# Editing a minibinder against the flagellar protein FlaF

Our target is FlaF, a flagellar protein from Rhodospirillales; the sequence here may be just one domain. The site is a largely helical surface mixing hydrophobic and charged side chains, and our 85-residue minibinder meets it with helices 1 and 3.

Here is the target: MPSAGMPQIPESPMTEEIGDLSSLPLPEQEALSLAEAAIALDRARSGDNRAAELVAALNHNLEVWVAIRSLARSPGSPLPPNLKANLIRLSEYVAHTTFTNGATIGDSALNTLININMQLAEGLLEGQKNAPPVPGKG

And the starting binder: MSPLEIVKRESRKLLDALMAGPESEEEVREIFEEYKDKLVDAAKRDPEARVEFRQVLDRLLILLRREGASEELIRVVEDAKEEVA

In silico complex, binder last:
């Protein structure tokens, strides 16, 4: 009787945005974290308590990018040098934008943070199939 | 320069120094202490600067906790936050 030792994901892949992230491969974990942070940033802009919600969402996004920076700077990291440089540069942009603006962040900068997250998340998921993603030039 | 502008500018310099990759918690503490007195001074002179600095400290605590900083280093940052409560 070949009971697989791993429980099946009960729903389609479209519902995995919730659940235990620790059971996914590392790039998928980071991609989901990036997407969740982008969603939180987008929701915060229309919340009743906009300033507090933006601070919380920005702080959460910063937490995600500090982890990404640590991976990119790791001496044993297998990442290509160009990708490492791009991730470090993006993490510095995220950190400086968060520290400079905080709750007073304008919609343009907020949209930029959201877009960076979504592009990287998609690239990480595509990398599971093809080549490592590089965040878009620019 | 207004106290708020001082906080924003010095906090950016603090972040830059910490992101340059100090090799030990002792270096992190030394960098923080290097900027702390100017930031605290500005925060005490203006309520808006105080709010800004306390938010900067909250973000710094996020960074430090994610990096696994010791309770001693966390306490140093929290003490600065209490100083400008």

Every structure and outcome here comes from a prediction model, with nothing measured. Each step edits the best design so far, which we'll call the current lead.

## M19V

With M19V, the binder is expected to bind less tightly. On helix 1, methionine rests against target R69 and shares a backbone hydrogen bond with it. Valine may be too short to reach, but the variant can't be placed reliably.

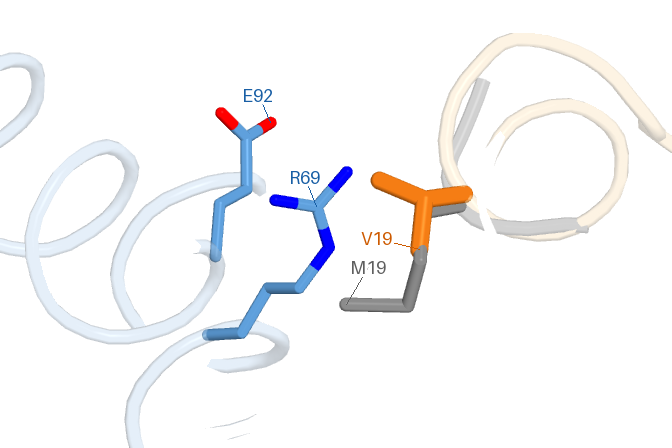
M19V overlaid on the earlier pose, with the old side chain gray, the new orange, and target R69 and E92 blue. Dashes in these pictures mark polar contacts in a single prediction; the description keeps to bonds found in a majority of the models.

## R66G

Our model estimates that R66G greatly boosts binding, so this becomes the current lead. Helix 3 gives up a salt bridge to target E63, yet binder I62 gains target L62, and binder E67 pairs with target R69. Removing the side chain plausibly lets the helix settle better.

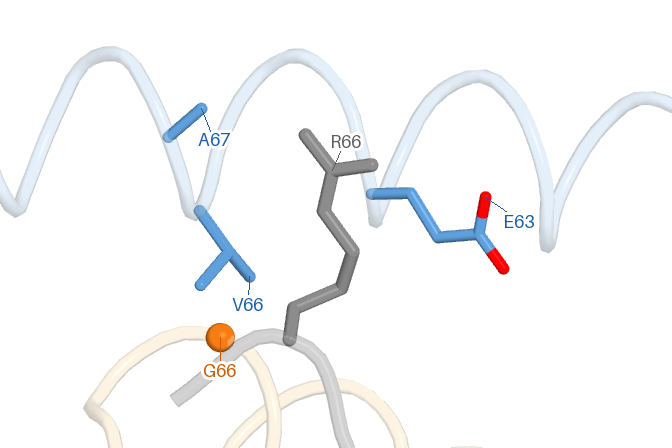
R66G beside target E63, V66 and A67.

## I62V+L63W

Against the current lead, I62V+L63W loses on predicted affinity. On helix 3, valine lets go of target N59, while tryptophan trades target F99 for V66, R69 and A95. Either loss could matter.

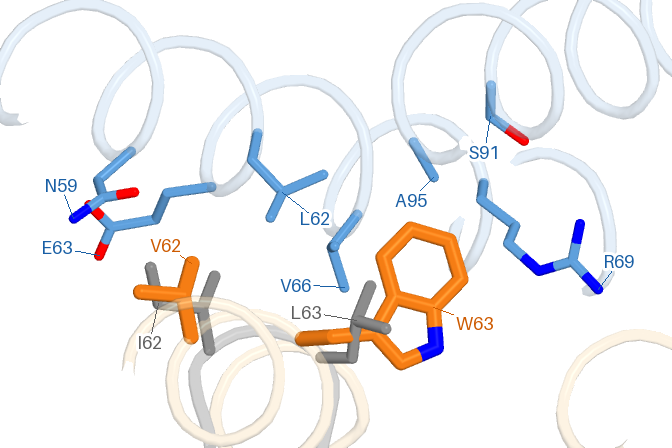
I62V+L63W among target N59, L62, E63, V66, R69 and A95.

## L63D

With L63D, we expect far weaker binding. Leucine lies against target L62 and F99, and burying a charge among those greasy side chains is probably costly. The aspartate variant's placement is uncertain.

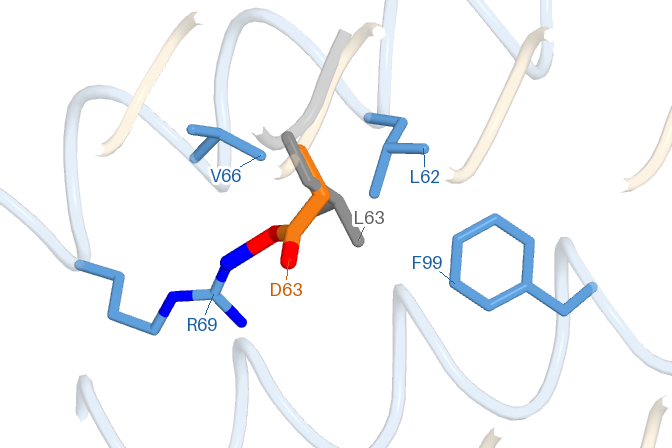
L63D with target L62, V66, R69 and F99.

## L15E

Our model estimates that L15E sharply diminishes binding. This helix 1 leucine touches target H96 and F99; glutamate keeps only F99, which binder L60 now also meets. A carboxylate seems a poor partner for that nonpolar ring.

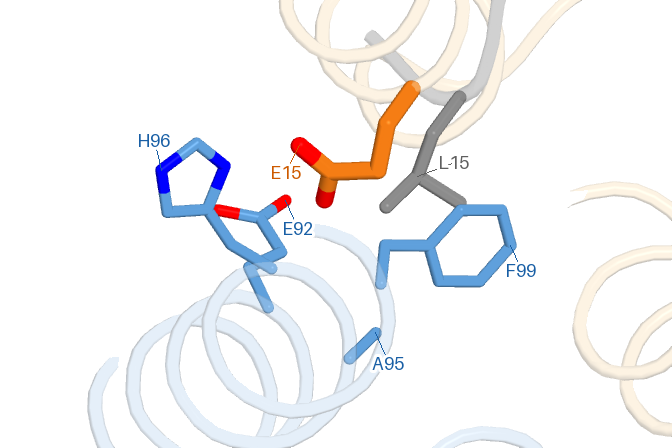
L15E facing target E92, A95, H96 and F99.

## L15I+V56F

The L15I+V56F variant wins on predicted affinity, and we carry both edits forward. Isoleucine keeps target F99 but drops H96, and binder L63 loses target L62. On helix 3, phenylalanine meets F99 as valine does. Ring against ring may pack better, though we can't credit either edit alone.

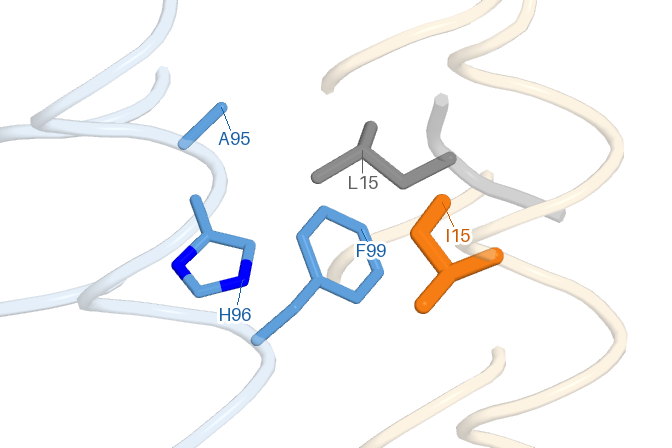
L15I near target A95, H96 and F99.

## L60Y+G66K

With L60Y+G66K, the binder is expected to bind much less tightly. Position 60, on helix 3, only grazes target F99 either way, while lysine leans on target V66. Binder M19 and L63 gain contacts, but binder Q55 loses target V55 and binder I62 loses target L62. Added bulk may shift the helix.

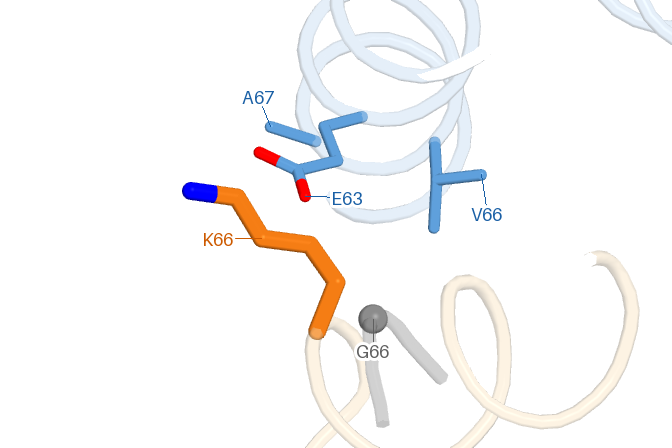
G66K beside target E63, V66 and A67.

## K36R

Our model estimates that K36R leaves binding about the same, so the current lead stays. Both residues are positive, and from helix 2 neither makes lasting contact with the target.

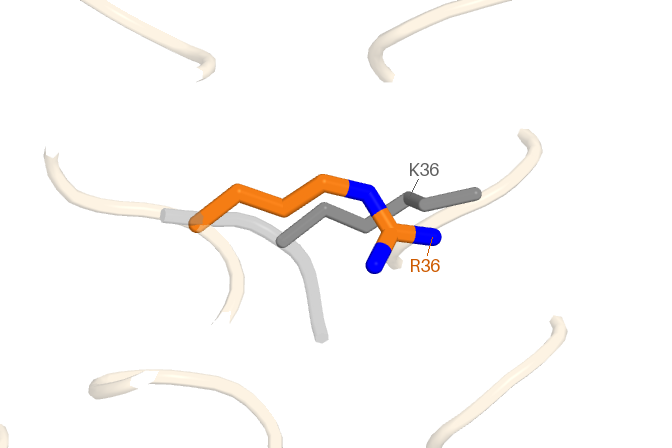
K36R, with no target residue near enough to draw.

## G66L

Against the current lead, G66L loses heavily on predicted affinity. Glycine just brushes target V66 and S70, and with leucine we get no trustworthy arrangement. Alongside arginine and lysine, this suggests little room for a large side chain, charged or not.

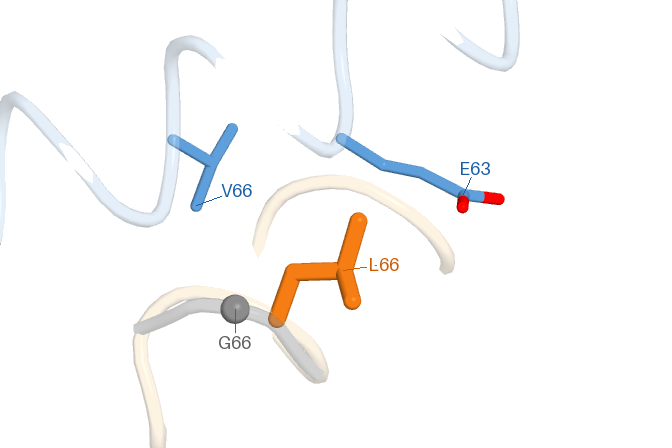
G66L next to target E63 and V66.

## Q55F

With Q55F, binding is expected to be far weaker. At this helix 3 position, glutamine and phenylalanine both sit against target V55, so the contacts don't explain the drop.

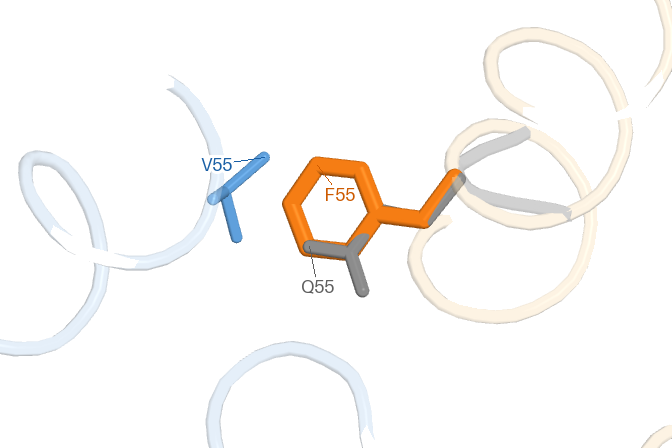
Q55F by target V55, with the old binder overlaid on the new pose.

## R59S

Our model estimates that R59S diminishes binding. From helix 3, arginine hydrogen-bonds to target N59 and lies along L62 and F99. Serine keeps the bond and F99 but loses L62, so arginine's long carbon stem probably contributes.

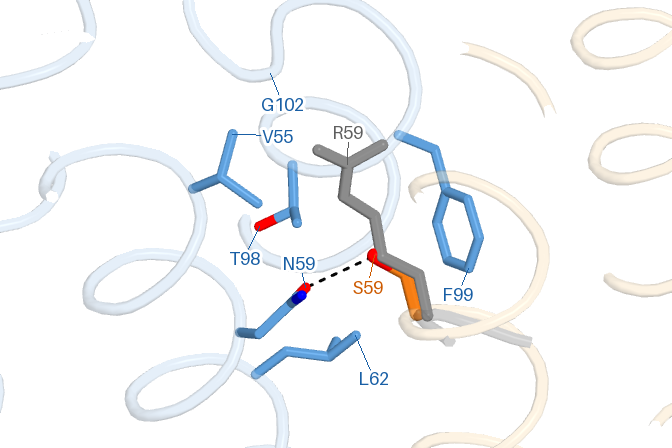
R59S among target V55, N59, L62, T98 and F99.

## R59Q+E67Y

The R59Q+E67Y variant loses by a wide margin on predicted affinity. Glutamine holds target N59 and F99 but exchanges L62 for T98. Tyrosine replaces the salt bridge to target R69 with a hydrogen bond, and nestles against R69 and V66. Binder D16 gains a hydrogen bond to target H96, but the gains apparently don't repay the losses.

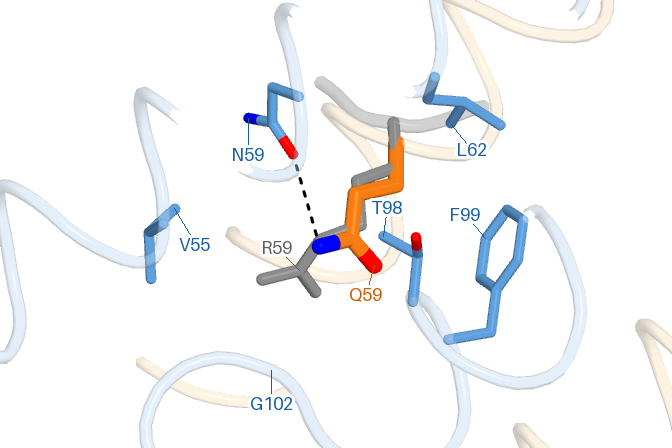
R59Q among target V55, N59, L62, T98 and F99.

## L60V

With L60V, the binder is expected to bind more tightly, and we keep the edit. Where leucine skims target F99, valine packs against it. Perhaps the smaller side chain lets that ring sit more snugly.

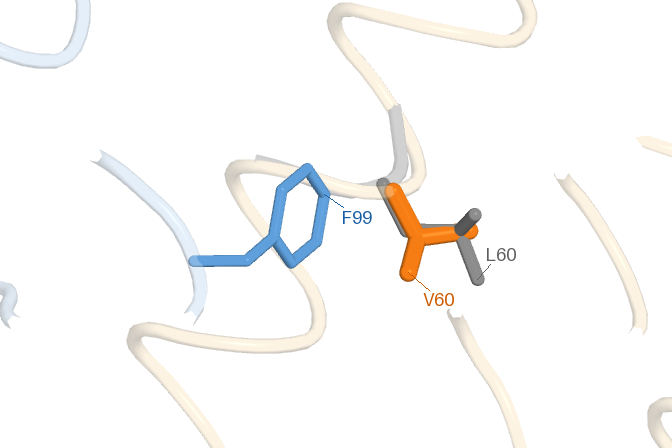
L60V beside target F99.

## R12M+I15Y

Our model estimates that R12M+I15Y boosts binding, so both helix 1 edits join the current lead. Arginine hardly reaches target H96 and T100, whereas methionine lies against F99 and T100. Tyrosine retains target F99, adds A95 and H96, and hydrogen-bonds to the H96 backbone. Either could help by covering more of this patch.

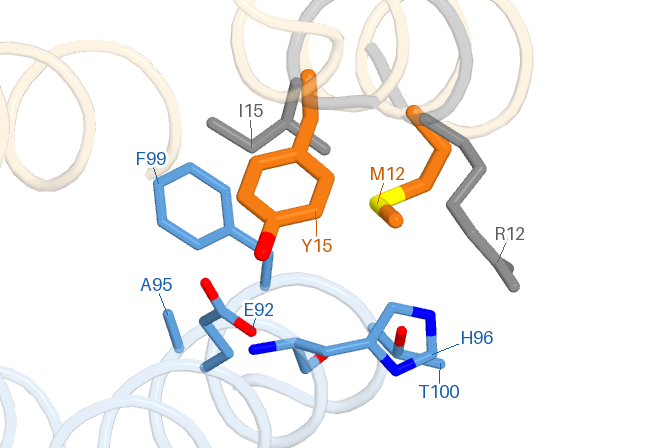
R12M+I15Y facing target E92, A95, H96, F99 and T100.

## I62D

Against the current lead, I62D loses badly on predicted affinity. Isoleucine fits against target N59, L62 and E63. We can't place aspartate confidently, but it would offer less hydrophobic surface and might repel E63.

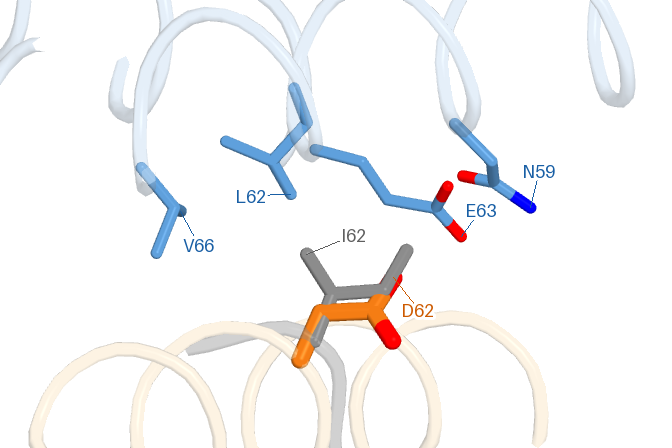
I62D with target N59, L62, E63 and V66.

## R59I+I62M

With R59I+I62M, we expect much looser binding. The original pair covers target N59, L62, E63 and F99, while the variant has no dependable placement. Isoleucine can't supply a side-chain hydrogen bond and methionine is floppier than what it replaces, so either may be responsible.

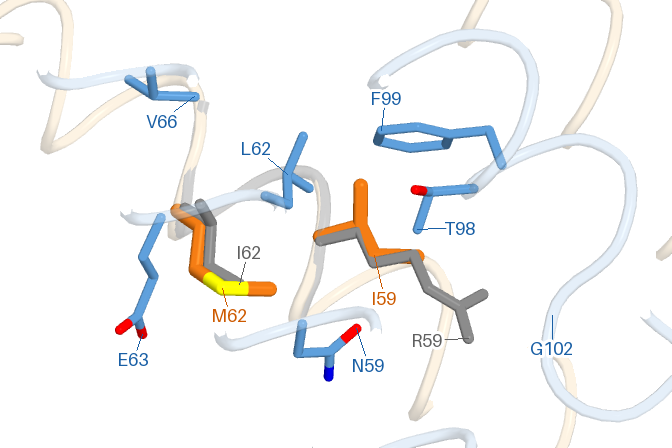
R59I+I62M overlaid on the earlier pose, near target N59, L62, E63 and F99.

## Y15I+L63V

Our model estimates that Y15I+L63V diminishes binding. Isoleucine keeps only target F99, surrendering A95, H96 and the backbone hydrogen bond. Valine adds target L62 and V66 to leucine's F99 contact. This step alone can't separate their effects.

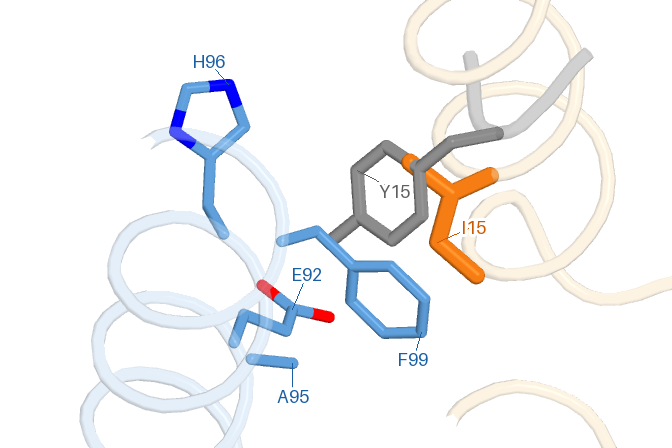
Y15I facing target E92, A95, H96 and F99.

## L63V

Against the current lead, L63V alone roughly ties on predicted affinity, so leucine stays. Both side chains rest on target F99. That points to losing tyrosine as the cost in the previous step.

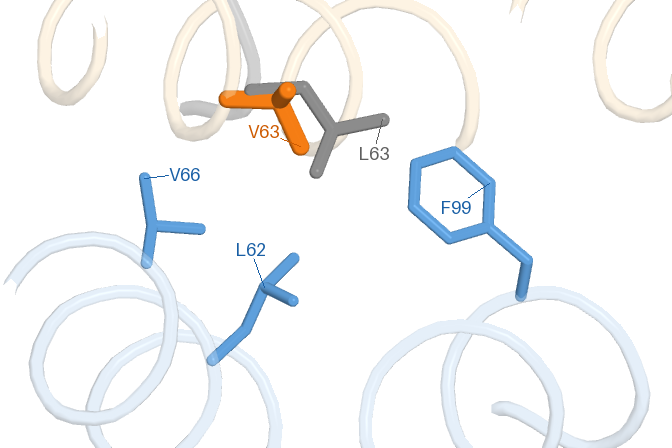
L63V with target L62, V66 and F99.

## What FlaF wants from a binder

The best design carries R12M+L15Y+V56F+L60V+R66G and is predicted to bind far more tightly than the start, with a confidently modelled interface.

Here is its sequence: MSPLEIVKRESMKLYDALMAGPESEEEVREIFEEYKDKLVDAAKRDPEARVEFRQFLDRVLILLRGEGASEELIRVVEDAKEEVA

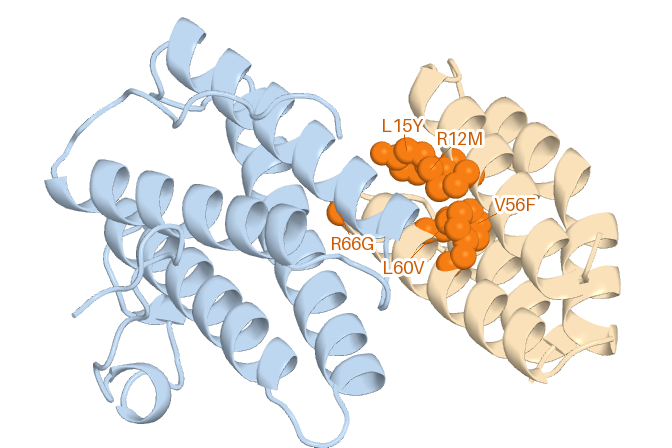
The final complex, with the target pale blue, the binder pale orange, and side chains that differ from the start as orange spheres.

So what do the predictions favor? First, surround target F99 with hydrophobic and aromatic side chains: binder M12 and Y15 from helix 1, and F56, V60 and L63 from helix 3. Tyrosine at 15 also reaches the backbone of target H96, valine beats leucine at 60, and either serves at 63. The case for M12 and F56 is less certain, since neither is tested alone.

Second, along helix 3, they favor binder Q55 against target V55, the long R59 and hydrophobic I62 against target N59 and L62, and tiny glycine at binder position 66.

And they argue against acidic residues at binder positions 15, 62 and 63, phenylalanine at 55, a shortened side chain at 59, and bulk at 66, even when it brings a salt bridge.